The surface this nanobody covers is a histidine-rich patch of beta strands and neighboring loops on a translation elongation factor EFTu-like domain-containing protein. All structures and binding effects here are computed predictions, with no experimental measurement behind them.

Target sequence: MESWEEEIGQVDHFYSHAHIAGIWLKNGKLKLGDRVHIKGHTTDFEETVTSMQVEHMDVREAKPGMHVGIPVHDKVREHDRVFIIHQ

Starting nanobody: EVQLVESGGRLVRTGGSLRLSCAASGLTSDRDEMSWFRQAPGKEREVVADIVSYFGISWHADFVKGRFTISRDNAKNTVYLQMNSLKPEDTAVYYCARDEAGGLGEVTHWGQGTQVTVSS

Structure prediction before any mutation:
């Protein structure tokens, strides 16, 4: 009914030239089309997951324990918190 | 502790080719961002290329695009810079650099540098 957020991981690294956030996924599943909220000291924005990479491969979903790369439209910083938005 | 040691710099003629190596010792990750920088006399250090093996991504500065290629051999923990069609403007000390994944978002390790000199 109401939207809510689940913390699923944190930013591992920002790859500035590729504009990709590397995320250490600690909890929950992340799928193409999911909405995420990235929050940190200087970071606060939402992003729709339009593509994901794990270990050189494009994937449609990622599980806890994986390091995933997703495109982002704004800068992120290491240790920024990543939440999935559920509706 | 991670240490970076560059090698392969030497004198070459304009139009020549050269391959630089950066051997890393200690614990590294294929999620780290590895880079080549260069510094010419009287100029500031500038980024030439970077690579992240884990995501299969690399980037090259416009002034070297099409001439230089960064690569990494994870088994040997070594980063390379293949330099083709060299110009006198490429004369510089070339440095290997590491920006550790999960770190503070800045280069934490620098090599000592290797001199490349391109003669007319």
């Amino acid at each position: 009914m109401e939207s809510w957020e689940e913390e699923i991981g944190q930013v591992d690294h920002f790859y500035s030239h590729a504009h990709i956030a590397g995320i250490w996924l600690k909890n929950g599943k992340l799928k193409l089309g999911d909405r995420v909220h990235i929050k940190g000291h200087t970071t606060d924005f939402e992003e729709t997951v339009t593509s994901m990479q794990v270990e050189h491969m494009d994937v449609r979903e990622a599980k806890p324990g994986m390091h995933v790369g997703i495109p982002v439209h704004d800068k992120v910083r290491e240790h920024d918190r990543v939440f999935i938005i559920h509706q | 502790e991670v240490q970076l040691v560059e090698s392969g710099g030497r004198l070459v003629r304009t139009g020549g080719s050269l391959r630089l190596s950066c051997a890393a010792s200690g614990l590294t990750s294929d999620r780290d961002e590895m880079s080549w920088f260069r510094q010419a006399p009287g100029k500031e250090r500038e980024v030439v290329a970077d690579i992240v093996s884990y995501f299969g991504i690399s980037w090259h500065a416009d002034f070297v695009k099409g001439r230089f290629t960064i690569s990494r051999d994870n088994a040997k923990n070594t980063v390379y810079l293949q330099m083709n069609s060299l110009k006198p403007e490429d004369t510089a000390v070339y440095y290997c650099a590491r920006d550790e994944a999960g770190g503070l978002g800045e280069v934490t390790h620098w090599g000592q540098g290797t001199q490349v000199t391109v003669s007319s």

Numbering runs sequentially along each chain, not by an antibody scheme. Of the binder's three binding loops, CDR1 lies by target Asp12, His13, Tyr15 and His67. CDR2 spans target Tyr15, His17 and the stretches around His56 and Val68, while CDR3 runs past target Asp12, His13, Glu78 and His79. Each candidate is made from, and compared with, the best design so far, called the parent sequence.

What happens when binder Trp59, in CDR2, is mutated to Ser? The candidate scores far below the parent sequence. The tryptophan rests against target His17, whereas the serine version cannot be placed reliably on the target. A small hydroxyl side chain probably cannot replace the broad ring surface that the histidine lies against.

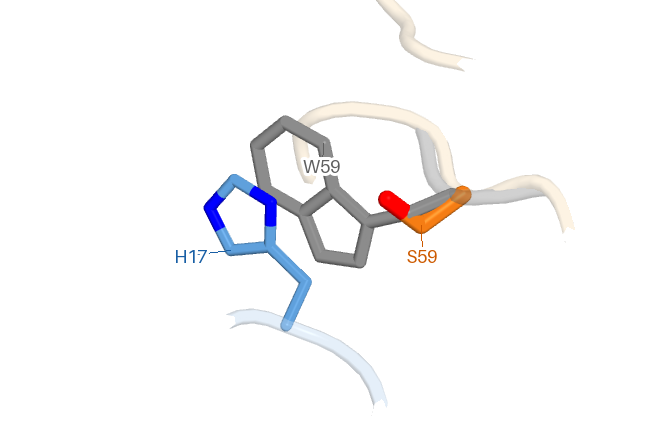
Trp59 to Ser beside target His17, with the variant laid onto the earlier pose, the old side chain gray, the new one orange and the target blue. Dashes in these pictures mark polar contacts in a single prediction; some don't hold up in repeat predictions, and the text doesn't count them.

How does Asp50 to Tyr, also in the binder's CDR2, fare? It too scores far below the parent sequence. Aspartate hydrogen-bonds to target His17, and with tyrosine no dependable binding arrangement emerges. The likely problem is that a bulky ring cannot present an acceptor where the short carboxylate does.

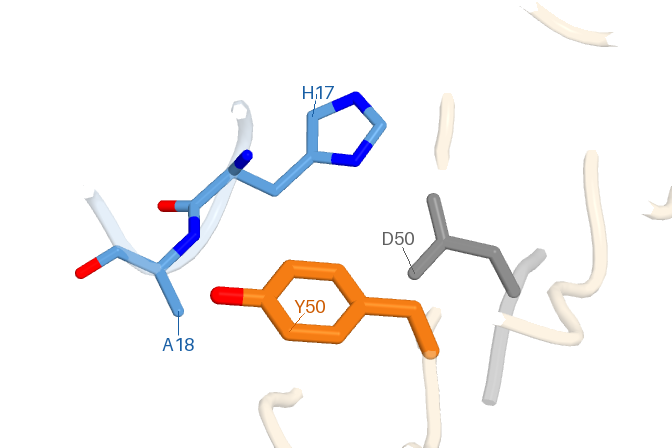
Asp50 to Tyr, with target His17 and Ala18.

What if the binder's CDR3 takes both Ala101 to Arg and Gly102 to Tyr? The pair scores far below the parent sequence. Arg101 only grazes target His13. Tyr102 leans on target Asp12 and Glu78, but glycine's backbone hydrogen bonds to Asp12 are gone. The binder shifts, and its Arg31 loses a salt bridge to that same aspartate. The loop may lack room for such bulk, though neither mutation can be blamed alone.

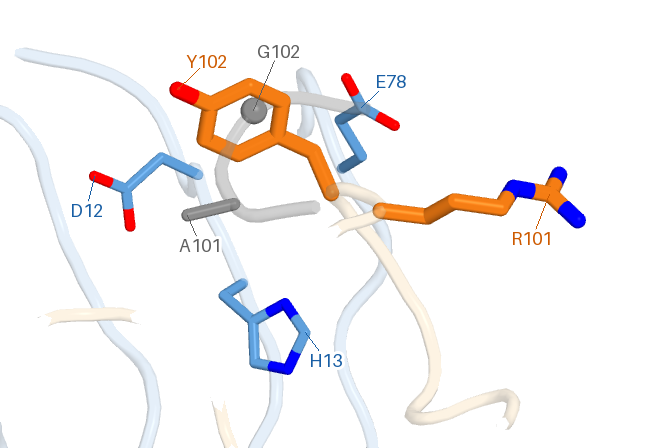
Ala101 to Arg and Gly102 to Tyr, with target Asp12, His13 and Glu78.

Where does Arg31 to Met, in CDR1, leave the binder? Its score falls far below that of the parent sequence. Methionine keeps the backbone hydrogen bond to target Tyr15 and still lies against target His67, but gives up the hydrogen bond to His67 and the salt bridge to target Asp12. This suggests that arginine's charged tip matters beyond the packing its long chain supplies.

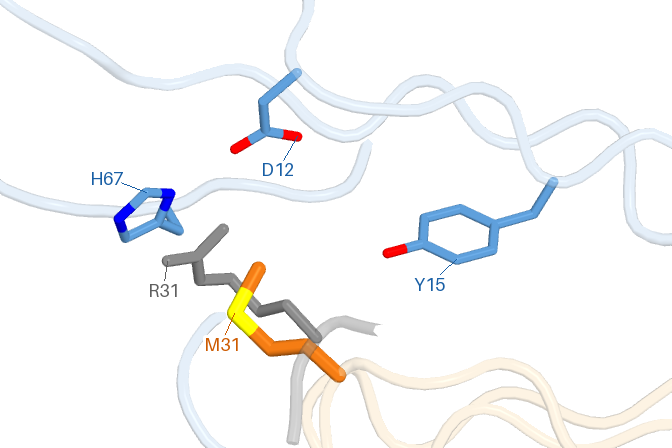
Arg31 to Met, with target Asp12, Tyr15 and His67.

What comes of Gly103 to Leu in the binder's CDR3? This candidate scores below the parent sequence. The glycine backbone hydrogen-bonds to target His79, while leucine loses that bond and merely brushes target His13 and Glu78. The hydrophobic side chain seems to find no pocket to make up for the loss.

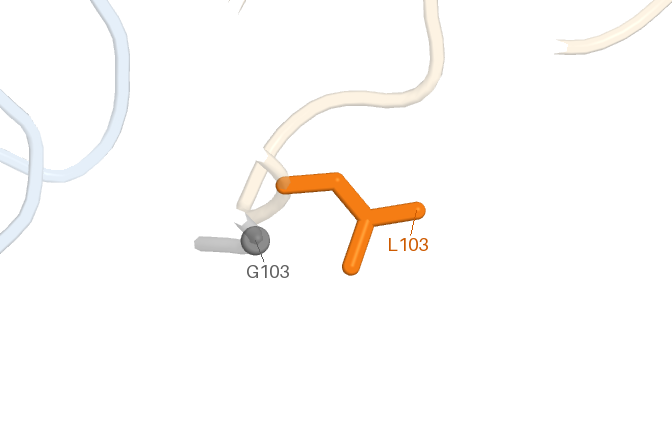
Gly103 to Leu, with no target residue near enough to be drawn.

What does Tyr54 to Asp do in the binder's CDR2? It scores far below the parent sequence, which is still the starting nanobody. Tyrosine lies against target Glu55 and His67 and hydrogen-bonds to the backbones of target His56 and His67. The aspartate version has no trustworthy placement, plausibly because it removes the ring and puts a negative charge beside Glu55.

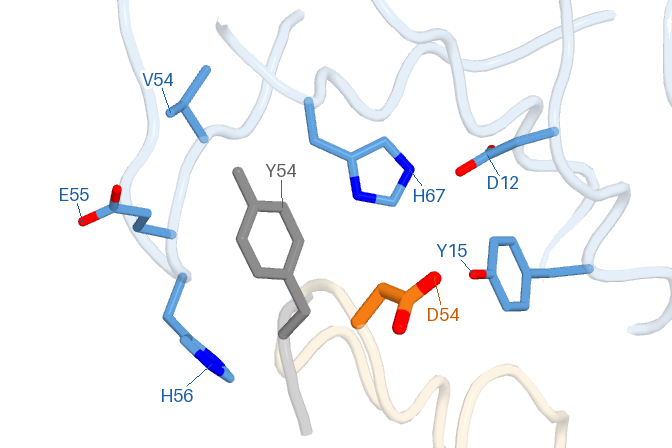
Tyr54 to Asp, with target Glu55, His56, His67 and their neighbors.

How do Leu104 to Lys and Gly105 to Ala, in the binder's CDR3, perform together? They score above the parent sequence, and both are carried forward. Position 105 trades a backbone hydrogen bond to target Glu78 for packing against target Phe14, a reasonable partner for a methyl group. Lys104 only skims target His13 and Glu78, although its charge may suit the acidic neighbor. Elsewhere, binder Asp99 no longer sits near the like charge of Glu78, and binder Tyr54 gains a backbone hydrogen bond with target Glu55. This comparison cannot divide the credit between the mutations.

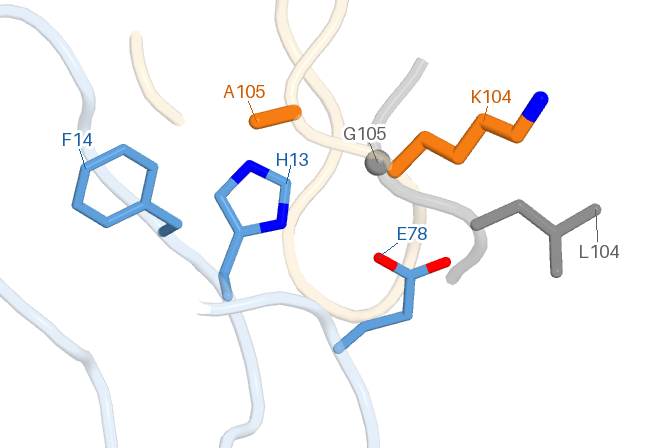
Leu104 to Lys and Gly105 to Ala, with target His13, Phe14 and Glu78.

What is the effect of Arg31 to His in the binder's CDR1? The result scores below the new parent sequence. Histidine retains the backbone bond to target Tyr15 and both packs against and hydrogen-bonds to target His67, yet the salt bridge to target Asp12 disappears. Methionine loses that bridge too, which points to the charge pair as arginine's advantage.

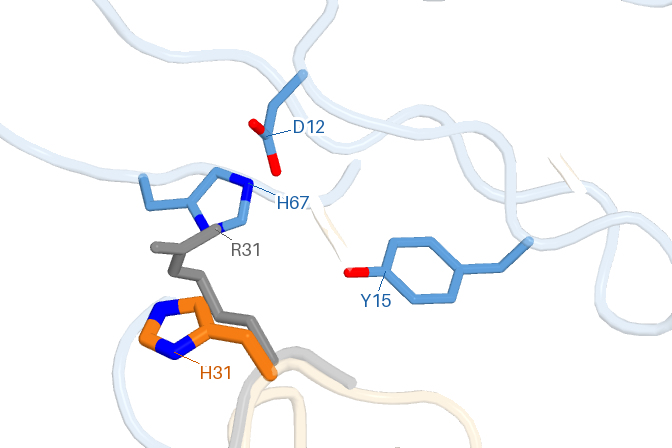
Arg31 to His, with target Asp12, Tyr15 and His67.

What follows from pairing Phe55 to Leu with Trp59 to Thr in the binder's CDR2? The candidate scores far below the parent sequence. Phe55 nestles among target Tyr15, Gly22, Gln53, Val68 and Gly69, and Trp59 covers target His17. Without the two rings, the binder's position becomes uncertain. Given the serine result, losing tryptophan could be enough, so leucine's own effect is unknown.

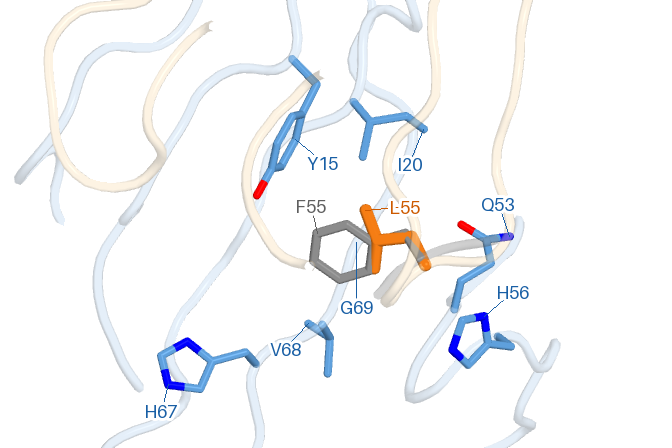
Phe55 to Leu, with target residues including Tyr15, Gln53, Val68 and Gly69.

How does the binder respond to Asp99 to Thr plus Lys104 to Leu in CDR3? It scores far below the parent sequence. Asp99 hydrogen-bonds to target His13 and packs against it, while threonine hardly reaches it. The backbone bonds from binder Gly102 and Gly103 to His13 also vanish. Position 104 makes little contact either way, so the loss of contacts with His13 is a plausible cause, though the mutations are not separated.

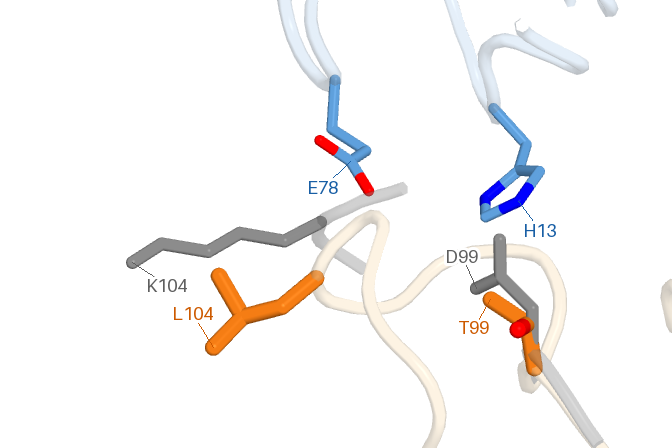
Asp99 to Thr and Lys104 to Leu, with target His13 and Glu78.

And if the binder's CDR3 receives Ala101 to Thr and Ala105 to Ile? The combination scores far below the parent sequence. The alanines sit against target His13 and Phe14, respectively, but threonine scarcely meets His13 and isoleucine makes no consistent contact. Binder Asp99 and Gly103 also lose their hydrogen bonds to His13. Branched side chains may keep this loop from settling closely.

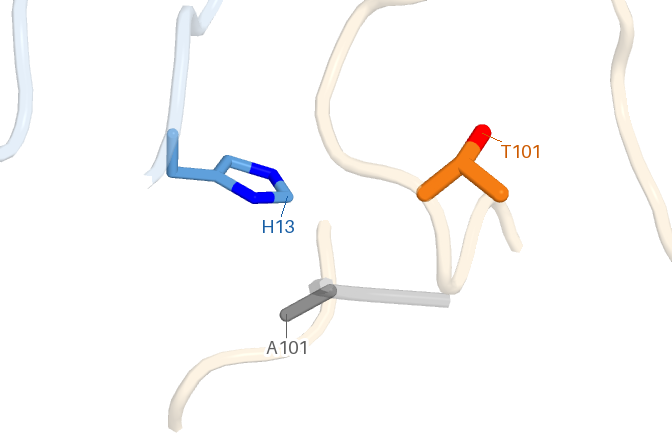
Ala101 to Thr beside target His13, with the old binder laid onto the new pose.

What about binder Ala105 to Gly on its own? This reversion scores far below the parent sequence. Packing against target Phe14 is lost, as are the backbone bonds from binder Gly102 and Gly103 to target His13. Here the methyl group's value is isolated, at least with binder Lys104 present. It may both supply a contact and steady the CDR3 loop.

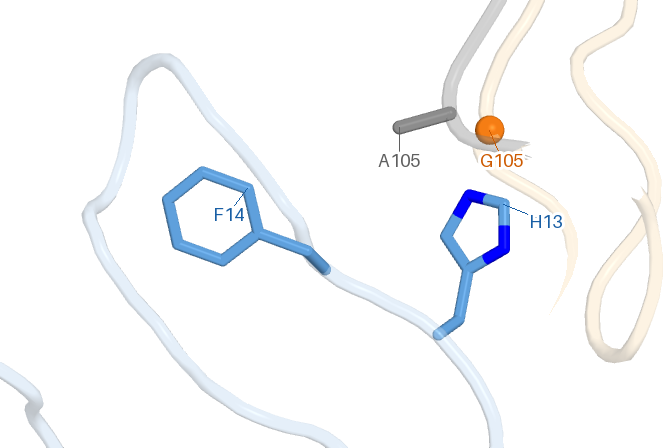
Ala105 to Gly, with target His13 and Phe14.

How do Glu100 to Asp and Gly103 to Ser work out in the binder's CDR3? Together they score far below the parent sequence. Either acid only grazes target His13, and serine preserves the backbone bond to it. Binder Asp99 stops packing against His13, while binder Lys104 gains a backbone bond to target Glu78. These modest changes do not explain so large a drop.

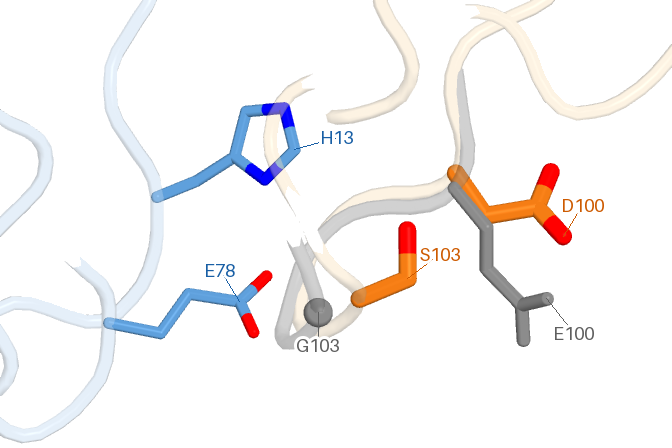
Glu100 to Asp and Gly103 to Ser, with target His13 and Glu78.

What if binder Gly103 to Ser comes with Asp99 to Thr instead? Again the score lies far below that of the parent sequence. Serine keeps its backbone bond to target His13, but threonine gives up aspartate's hydrogen bond and packing there. That loss is a reasonable suspect, yet each mutation also appears in another low-scoring pair, so either could contribute.

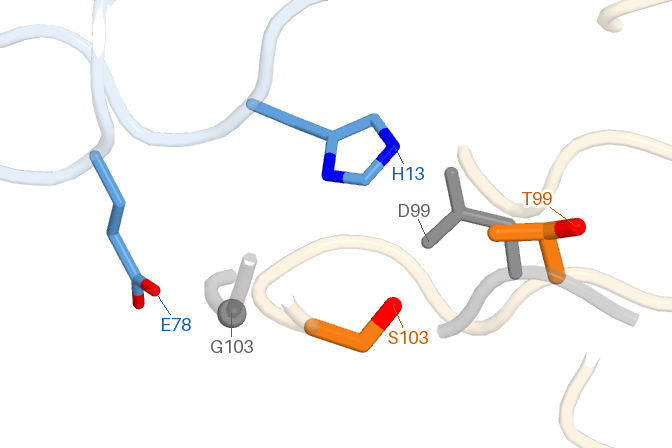
Asp99 to Thr and Gly103 to Ser, with target His13 and Glu78.

Where do Glu100 to Asn and Ala101 to His, both in CDR3, put the binder? It scores far below the parent sequence. Asn100 has no lasting contact, whereas His101 presses against target Asp12 and His13 and hydrogen-bonds to the Asp12 backbone. Meanwhile binder Arg31 loses its salt bridge and binder Asp99 releases His13. The new contacts appear to displace more valuable ones.

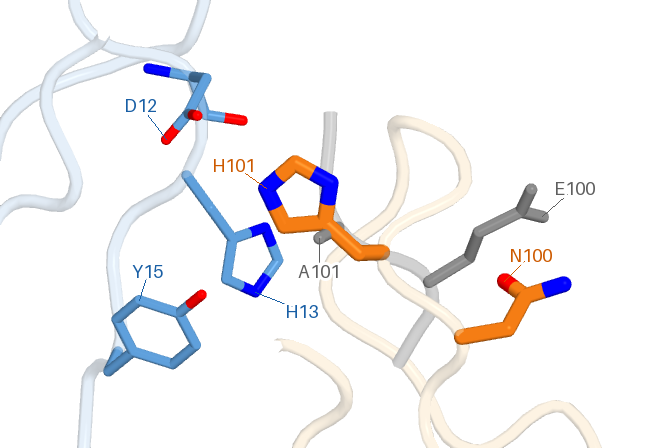
Glu100 to Asn and Ala101 to His, with target Asp12, His13 and Tyr15.

What does Phe55 to Tyr do in the binder's CDR2? The candidate scores above the parent sequence, and the mutation is kept. Tyrosine touches the same target residues as phenylalanine: Tyr15, Gly22, Gln53, Val68 and Gly69. Its hydroxyl may suit these partly polar surroundings, but the unchanged contacts do not account for the gain.

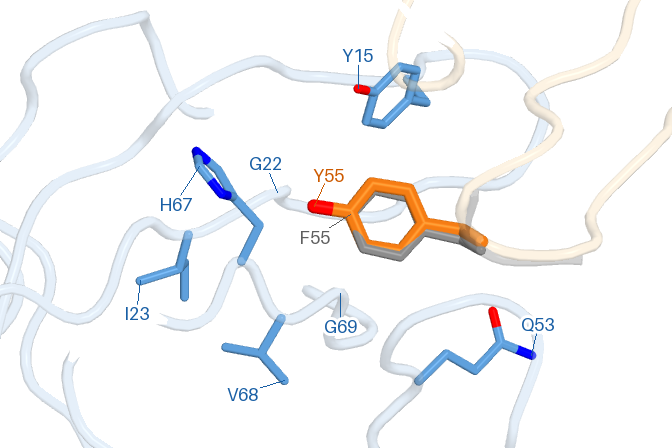
Phe55 to Tyr, with target residues including Tyr15, Gly22, Gln53, Val68 and Gly69.

The best design overall carries Phe55 to Tyr, Leu104 to Lys and Gly105 to Ala. It scores far above the starting nanobody, and its interface is predicted with confidence.

Final sequence: EVQLVESGGRLVRTGGSLRLSCAASGLTSDRDEMSWFRQAPGKEREVVADIVSYYGISWHADFVKGRFTISRDNAKNTVYLQMNSLKPEDTAVYYCARDEAGGKAEVTHWGQGTQVTVSS

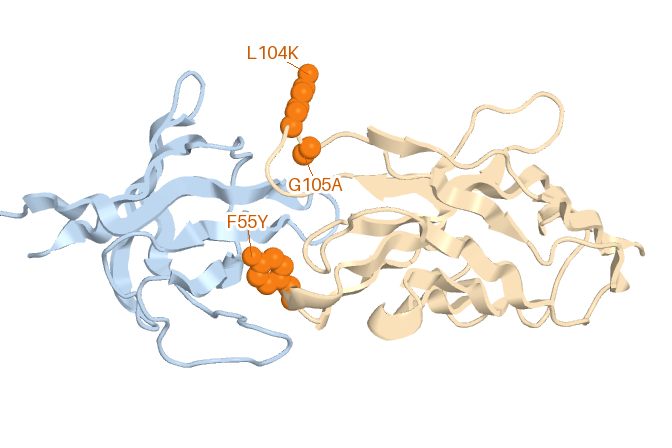
The whole final complex, with the target pale blue, the binder pale orange and side chains that differ from the start as orange spheres.

Against this target, the predictions favor an aromatic CDR2: binder Tyr54 against target Glu55 and His67, tyrosine in preference to phenylalanine at binder position 55 beside target Tyr15, and binder Trp59 on target His17, which binder Asp50 also hydrogen-bonds. In CDR1 they favor arginine at 31, paired with target Asp12.

In CDR3 they favor Asp99, Ala101, Gly102 and Gly103 gathered closely around target His13, although most of that evidence comes from paired mutations. Alanine is preferred to glycine at binder position 105, even though its contact with target Phe14 is not prominent in the final model, and the separate value of binder Lys104 is unresolved. The predictions disfavor changes that strip rings from CDR2, remove the positive charge at 31, or put bulky side chains in place of the small residues of CDR3, even when that bulk makes new contacts.